# Substitutions in a nanobody against a GyrI-like protein

The starting design was a 118-residue nanobody modelled on the surface of a GyrI-like small molecule binding domain-containing protein from Paenibacillaceae. Nothing was measured at the bench: every structure and every effect on binding was computed.

Target sequence: MEFNFSIVERDEMFLLGIKQVISEDDEEQLYKFFDGIVQDGRYLKLFSSQKENMGEWNIYTSNSQIDGSGNYLFMVATELNHHIDLSKLDGMNLDFMHVLSAKWLTIRVSSHDEMKAVHKRTILDKCIEDLGYRLDFHYNKPIMEFQPIACTQNPPYLDFWMPVQKV

Starting nanobody: QVQLVESGGGLVQPGGSLRLSCAASGFTLSDASMNWYRQVPGQGLEWVTSINYLGELFYADSVKGRFTVSRDNPKSTVSLQMNSLKPEDTGVYYCMAIIYLGGAFPHWGQGTQVTVSS

Modelled complex:
């Protein structure tokens, strides 16, 4: 399976969203978390703040409290910028994340087989290594997914963003 | 290509019933949690009901006992049986899928209009 990738540099980002600690060994914890924020209204309320359809960021990271525990931090987020109507978020208890300026390997996928494949860590690690890079991962340089918020016939796609350094 | 197509909306009198259908294509229905939302005039979107990837059923308090969600995996359809309809149930009803393939991938249908009026 071949992926279409790019290397890009991007300035810092500020994210507003909902964090959850997830076990690396139990994908169903992620699914249960996501279902929960859908069912309690937080998912829609978060993205209703976007004045224009800017999309959803899904964040995978770690910090010193959970590093080495077999867990990771997941965050479903909107980018915090001038396109956000903060009044739509009144009363929400949201988490904030600062994503540092970094060099990124980006991969766009649009089929379910590709989307499934990029979630297997070993495929991503091989892709980075074959290109002469190594992962530059830490709390403020997370692995990120971008998905447009679409309610139409447009084909779904996902952009994977992986922080990298040239080897 | 993922598609969700809602149908079965219409005009019904208070106390009446409607059955909505969501035809899903482009993914395996058992890999997804399926949700119904409604856009109520003047109130925005609200969650109505879910049938999750495990087949567990969840309902908003405002519809418990009146609405029933079900899923037919071989036919790739999700249905919403709406009984004892009230004027406040009026709105555009959307089917929304969260497809779980290691991550979470939301998709929305186009919506179907339900109008409860005498």
């Amino acid at each position: 399976m071949e992926f279409n990738f790019s290397i890009v540099e991007r300035d810092e980002m500020f994210l507003l969203g909902i964090k959850q600690v997830i076990s690396e060994d139990d994908e169903e914890q992620l699914y249960k978390f996501f279902d929960g924020i859908v069912q309690d209204g937080r998912y829609l309320k978060l993205f209703s703040s976007q004045k224009e359809n800017m999309g959803e960021w899904n964040i995978y990271t770690s910090n010193s409290q959970i590093d080495g525990s077999g867990n990771y931090l997941f965050m479903v987020a909107t980018e915090l910028n001038h396109h956000i109507d903060l009044s739509k978020l009144d009363g929400m208890n949201l988490d904030f994340m600062h994503v540092l300026s970094a060099k990124w390997l980006t991969i766009r996928v649009s089929s379910h087989d590709e989307m499934k494949a990029v979630h297997k860590r070993t495929i991503l690690d091989k892709c980075i290594e074959d290109l002469g890079y190594r992962l530059d991962f830490h709390y403020n340089k997370p692995i990120m997914e971008f998905q447009p918020i679409a309610c139409t016939q447009n084909p779904p796609y996902l952009d994977f963003w992986m922080p990298v350094q040239k080897v | 290509q993922v598609q969700l197509v809602e149908s079965g909306g219409g005009l019904v009198q208070p106390g009446g019933s409607l059955r909505l259908s969501c035809a899903a294509s482009g993914f395996t229905l058992s890999d997804a949690s399926m949700n119904w939302y409604r856009q109520v005039p003047g109130q925005g979107l609200e969650w109505v009901t879910s049938i999750n990837y495990l087949g567990e059923l969840f309902y908003a308090d405002s519809v418990k006992g009146r609405f029933t969600v079900s899923r037919d995996n071989p036919k790739s359809t999700v249905s919403l049986q709406m009984n004892s309809l009230k004027p406040e149930d009026t709105g555009v009803y959307y089917c929304m899928a969260i497809i779980y393939l290691g991550g979470a991938f939301p998709h929305w249908g186009q919506g179907t209009q339900v109008t409860v009026s005498s």

Numbering is sequential along each chain, with no antibody scheme applied. CDR3 made most of the contacts, with I98, Y100, A104 and P106 gathered around target F34, and I99, L101 and F105 against the target helix bearing H112 and H119. From CDR1, F27 met target H112, and from CDR2, Y53 lay on target E28 and Y31. Framework residues Y37, L45, W47 and W108 covered a patch that included target V38, Q39 and L44. This design served as the first lead.

Round 1. Y100I replaced a CDR3 tyrosine that lay against target Y31, F34 and D35, hydrogen bonding to the D35 side chain and the backbone of Y31 and D35. The prediction flagged it as probably far looser than the current lead. The variant could not be placed reliably, so there were no new contacts to read. I suspect a short, branched side chain could not cover the surface that the ring had.

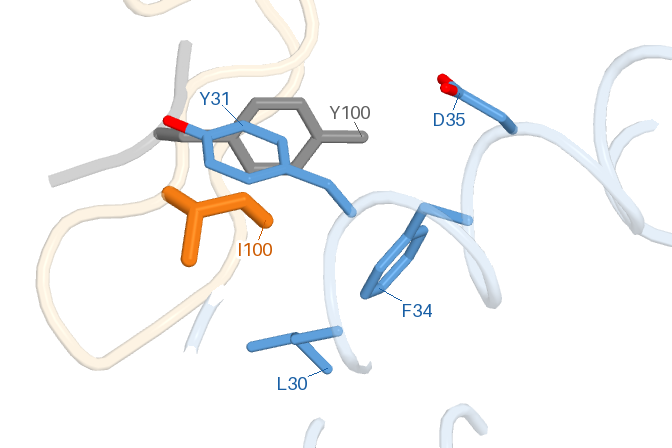
Y100I near target L30, Y31, F34 and D35, with the old side chain gray, the new one orange and target residues blue. These views use one predicted model apiece and draw its polar contacts as dashes; the discussion ignores those that don't recur across predictions.

Round 2. I98W put tryptophan in place of a CDR3 isoleucine resting on target F34 and V38. Its predicted affinity came out far lower than the current lead's. No trustworthy binding arrangement emerged, and the likeliest explanation is that an indole was too large for the space against this helix.

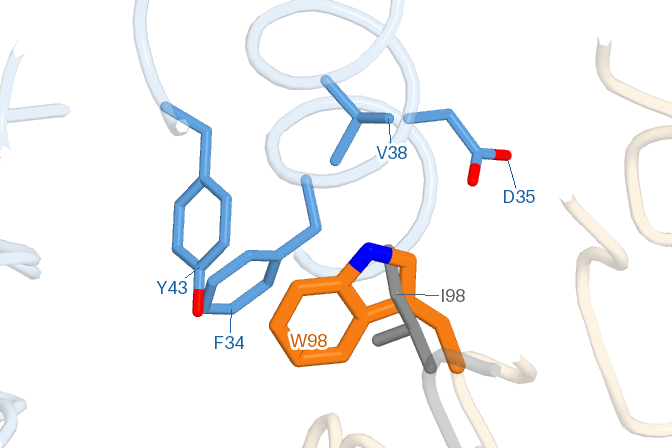
I98W with target F34, D35, V38 and Y43.

Round 3. F105S removed a CDR3 ring that contacted target M115, H119, Q147 and L158. The modelled grip neither tightened nor loosened appreciably, and F105 stayed. Serine only grazed the site, and binder A104 lost its backbone hydrogen bond to target Q147. However, the backbones of binder V2 and L101 gained bonds to target S110 and H119, respectively, which may have compensated.

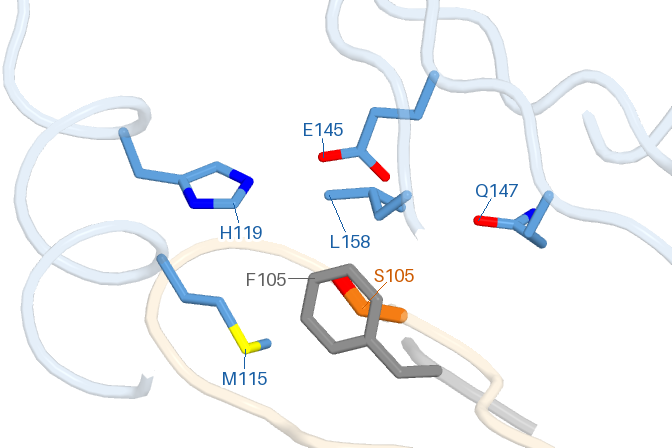
F105S with target M115, H119, E145, Q147 and L158.

Round 4. G103E added an acidic side chain where a CDR3 glycine had lightly brushed target L30, Y31, Y60 and H119. Against the current lead, the variant lost on predicted affinity. The glutamate hydrogen bonded to target H119 but sat close to target E145, and binder M96 and F105 each gave up a contact. Repulsion between the carboxylates probably outweighed the new bond.

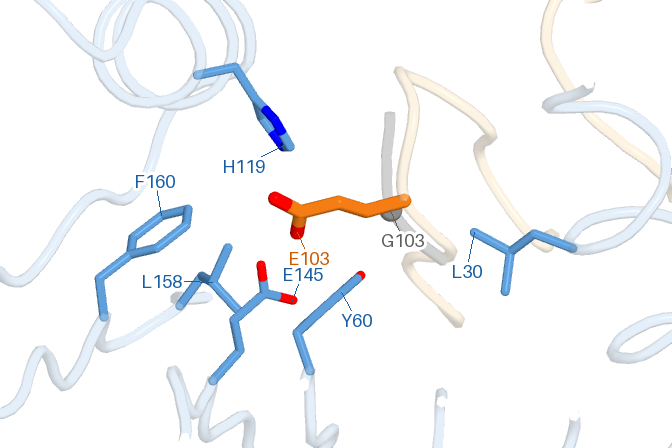
G103E with target L30, Y60, H119 and E145.

Round 5. G103D placed a shorter acid at the same glycine, near target Y60 and H119. On the prediction, I'd call it a heavy loser for binding. With no dependable pose I could only reason from the glutamate: negative charge may have been unwelcome near target E145, or the loop may have needed glycine's small size and flexibility.

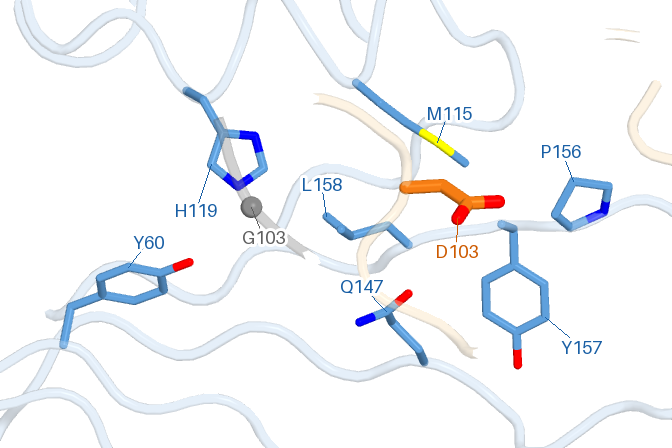
The G103D variant laid onto the earlier design's pose, with target Y60, M115, H119, Q147 and L158.

Round 6. P106K exchanged a CDR3 proline, seated on target F34 and Y43, for lysine. Computationally, this binder bound more favorably than the current lead and took its place. The lysine kept the F34 contact, formed a salt bridge with target E56 and hydrogen bonded to target N58, while its backbone bonded to target Q147. Lysine offers a greasy stem, a charged tip and the backbone NH that proline lacks, which together apparently repaid some packing lost by binder Y37, M96 and I98.

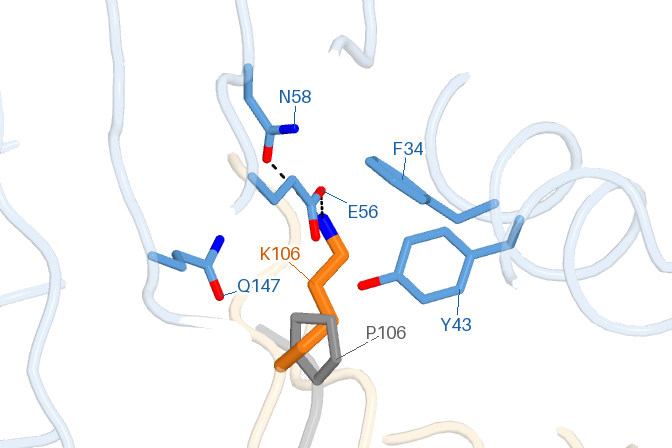
P106K with target F34, Y43, E56, N58 and Q147.

Round 7. Y100D, made on the P106K lead, replaced the tyrosine that still covered target Y31, F34 and D35. It was flagged as likely to bind far more loosely. Aspartate touched and hydrogen bonded to target Y31 but left F34 and D35. As with isoleucine, I would blame the missing aromatic surface, perhaps compounded here by placing an acid near target D35.

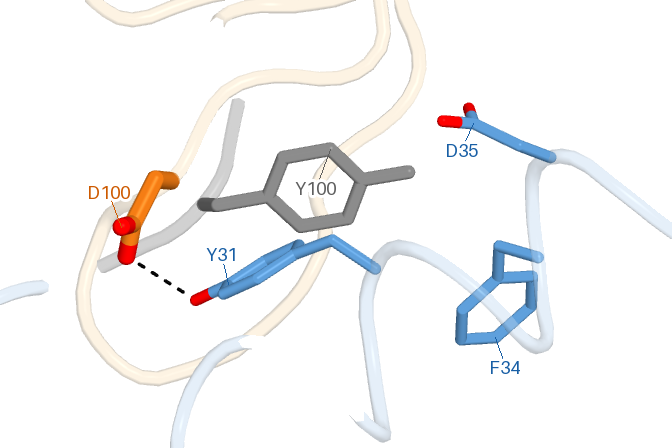
Y100D with target Y31, F34 and D35.

Round 8. Y53K changed the CDR2 tyrosine lying on target E28 and Y31. Its computed affinity appeared higher, so the current lead became Y53K/P106K. Lysine retained only the Y31 contact, but binder N52 gained a hydrogen bond to target D35, and binder L54 and I98 settled on target Y31 and F34, respectively. Binder Y100 meanwhile lost its hydrogen bonds to that helix. The gain may have come from this resettling, or from positive charge near an acidic stretch, although no salt bridge appeared.

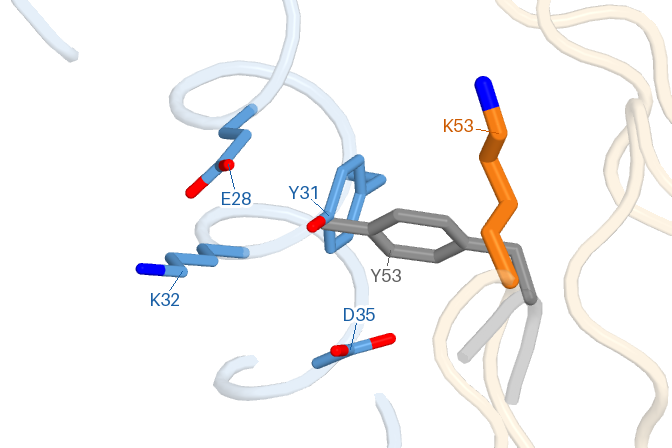
Y53K with target E28, Y31, K32 and D35.

Round 9. G102Y introduced a ring at a CDR3 glycine that scarcely reached target Y60 and H119. The predicted grip on the target loosened. Tyrosine leaned on target K116 and H119 and made a backbone hydrogen bond to H119, while binder F105 picked up target Y157. These added contacts did not explain the loss, which may have reflected strain in the loop.

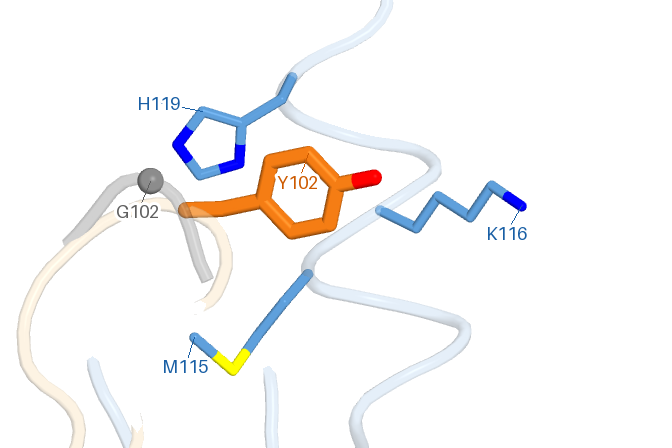
G102Y with target M115, K116 and H119.

Round 10. F58L trimmed a CDR2 phenylalanine that rested against target Q39. The variant tied with the current lead on predicted affinity and was not carried forward. Leucine made only glancing contact with Q39, and binder L54 shifted from target Y31 to E28. The ring's contact therefore seemed to contribute little.

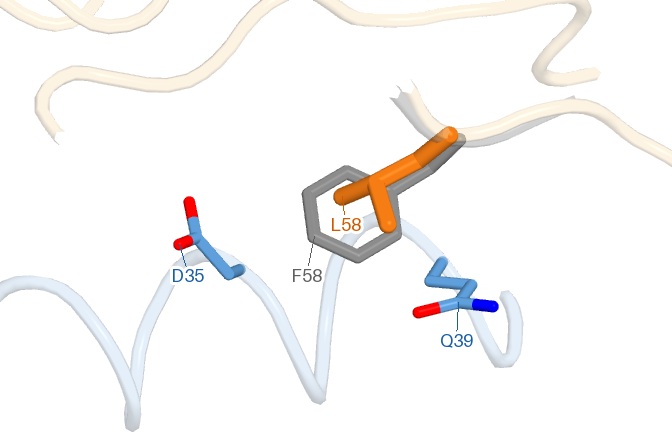
F58L with target D35 and Q39.

Round 11. H107D put an acid in place of the CDR3 histidine touching target P156. I'd call it neutral for predicted binding, and the histidine was retained. Aspartate held the same contact, binder F105 added target P156 and Y157, and the backbone of binder L101 bonded to target H119. Sitting against that proline apparently did not require an imidazole.

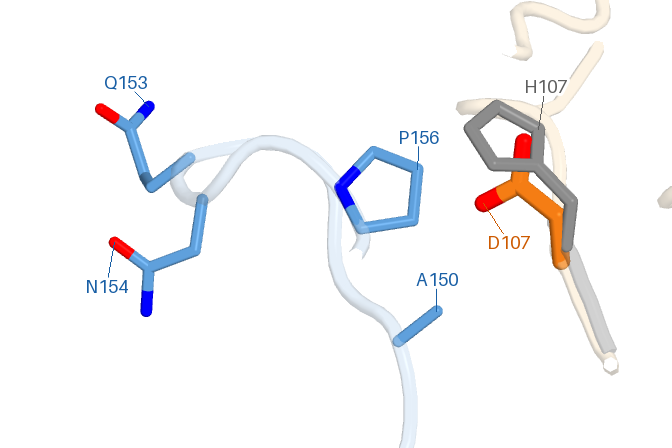
H107D with target A150, Q153, N154 and P156.

Round 12. K106P restored the original proline in the presence of K53, removing the lysine that engaged target F34, E56, N58 and Q147. In the calculation, it bound less favorably than the current lead. Proline still touched F34 and E56, but the salt bridge and the hydrogen bonds disappeared, as did the bond from binder N52 to target D35. This supported the idea that lysine's polar interactions mattered, whichever residue occupied position 53.

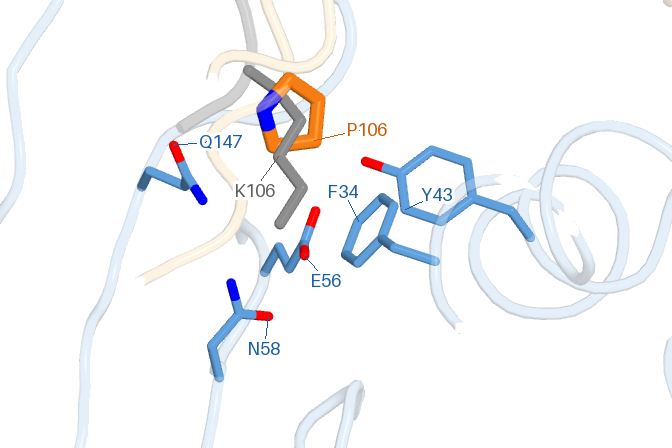
K106P with target F34, Y43, E56, N58 and Q147.

Round 13. L54Y enlarged the CDR2 leucine that sat on target Y31. The prediction marked it as probably looser than the current lead. Tyrosine turned to target E28 and hydrogen bonded there, and binder Y100 regained its bonds to target Y31 and D35. Yet the bond from binder N52 to target D35 went, along with binder I98's contact with target F34. I read this as partly undoing the arrangement that came with Y53K.

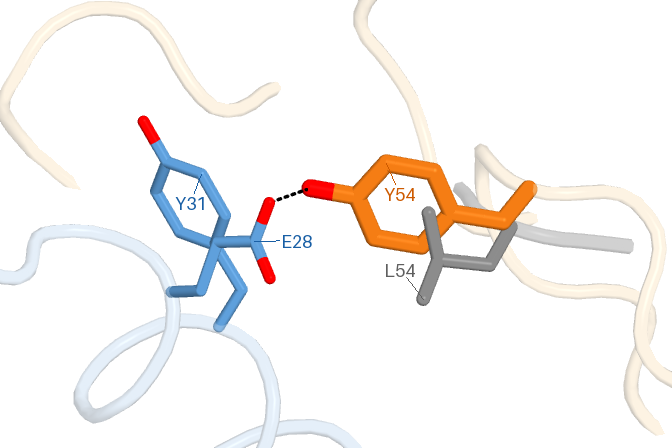
L54Y with target E28 and Y31.

Round 14. F27N swapped the CDR1 phenylalanine against target H112 for a small amide. Its modelled affinity seemed lower than the current lead's. Asparagine found no lasting contact with the target, and a new one between binder L101 and target M115 evidently did not make up for it. The ring probably helped hold this edge of the interface.

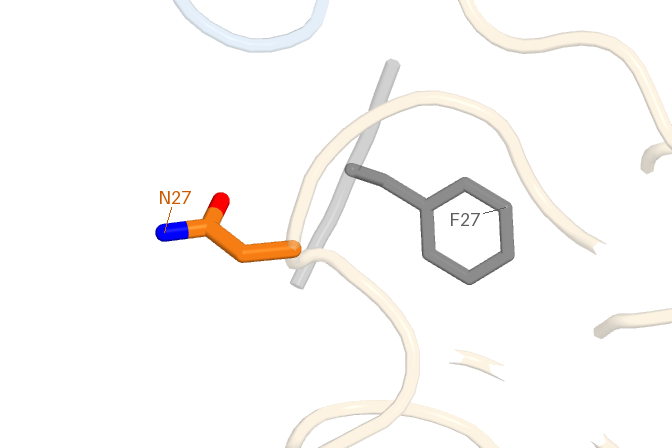
F27N with the old binder laid onto the new pose and no target residue close enough to draw.

Round 15. L101R replaced a CDR3 leucine lying across target H112 and K116. The computed grip slackened. Arginine kept H112 but no longer touched K116, although the backbone of binder G102 bonded to target H119 and binder F105 gained packing. A long, positive side chain was plausibly a poor neighbour for the target's lysine.

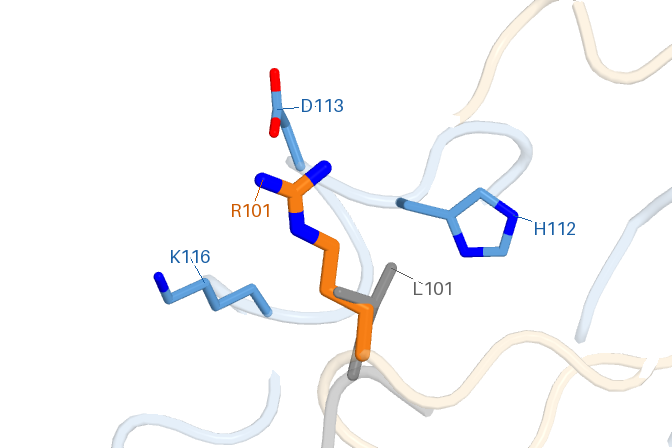
L101R with target H112, D113 and K116.

Round 16. G102S gave a small polar side chain to the glycine that skimmed target Y60 and H119. It lost to the current lead on predicted affinity. Serine rested on H119 and binder F105 reached target P156, so the contacts again offered no explanation. Since both serine and tyrosine fared worse, I suspect the loop favored a backbone conformation most accessible to glycine.

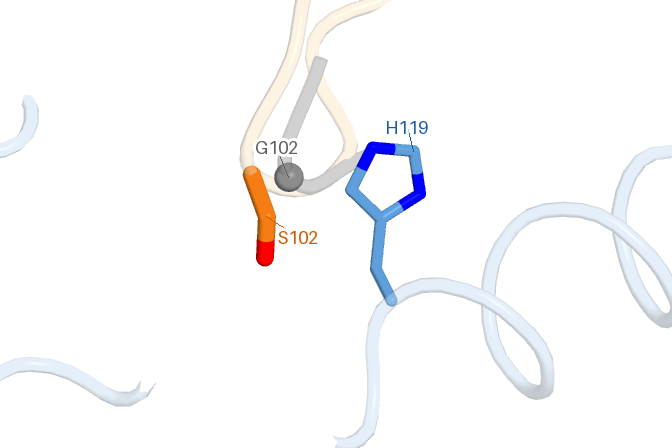
G102S with target H119.

Round 17. A104V enlarged a CDR3 alanine that touched target F34 and bonded through its backbone to target Q147. I'd call the predicted effect neutral, and alanine stayed. Valine reached target L30, F34 and F74, with backbone hydrogen bonds now to target Y60 and E145. Losses elsewhere may have cancelled these gains, including binder K106's packing against target E56 and binder N52's bond to target D35.

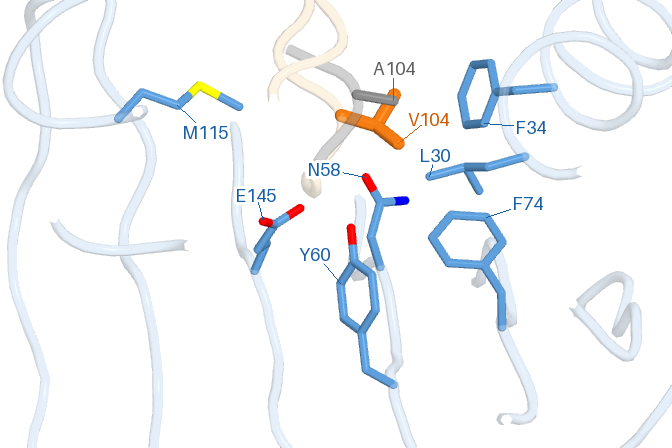
A104V with target L30, F34, Y60, F74 and E145.

Round 18. L101G removed the leucine side chain that contacted target H112 and K116. Computationally, the variant bound better than the current lead and replaced it. Glycine itself only brushed target E27, K116 and H119, but the backbone of binder Y100 gained a hydrogen bond to target H112, and binder F105 met target P156. Less bulk and more freedom probably let the loop seat itself better, an advantage arginine could not have offered.

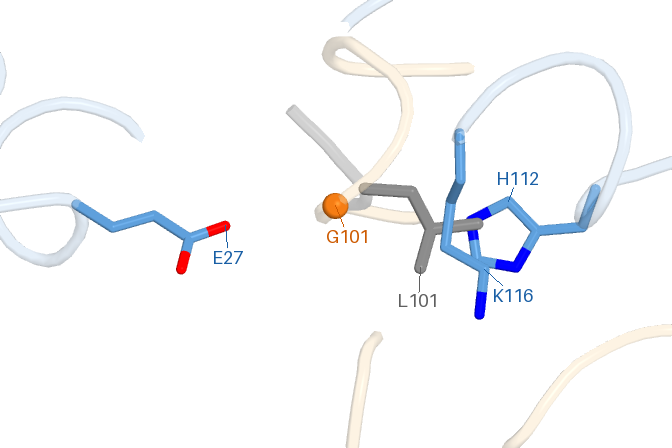
L101G with target E27, H112 and K116.

The best design overall was Y53K/L101G/P106K, which had a confidently modelled interface and was predicted to bind far better than the start.

Final nanobody: QVQLVESGGGLVQPGGSLRLSCAASGFTLSDASMNWYRQVPGQGLEWVTSINKLGELFYADSVKGRFTVSRDNPKSTVSLQMNSLKPEDTGVYYCMAIIYGGGAFKHWGQGTQVTVSS

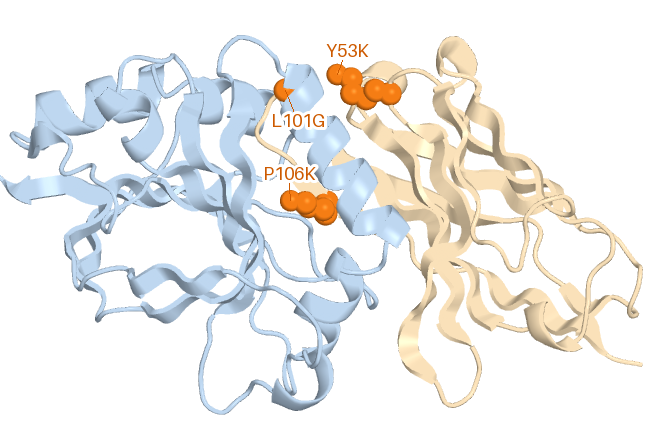
The whole final complex, with the target pale blue, the binder pale orange and side chains that differ from the start as orange spheres.

For this target, the predictions favored a binder whose CDR3 surrounds target F34 and reaches the polar strand residues beside it. That meant an aromatic ring at binder position 100, a modest aliphatic side chain at 98, and lysine at 106 to engage target E56, N58 and Q147. The ring of binder Y100 seemed more important than its hydrogen bonds to target Y31 and D35, which the best design lacked. Glycine was the preferred residue among those tried at 101, 102 and 103, probably because it let the loop fit. Outside CDR3, the predictions favored phenylalanine at 27 against target H112, with lysine at 53 and leucine at 54 on target Y31.

Binder positions 58, 104, 105 and 107 each tolerated the one substitution tried, without clear benefit. The predictions argued against losing the rings at 27 and 100, placing large aromatics at 54 or 98, putting arginine at 101 near target K116, or putting an acid at 103 near target E145. They also disfavored both side chains tried at 102, even though each added contacts with the target.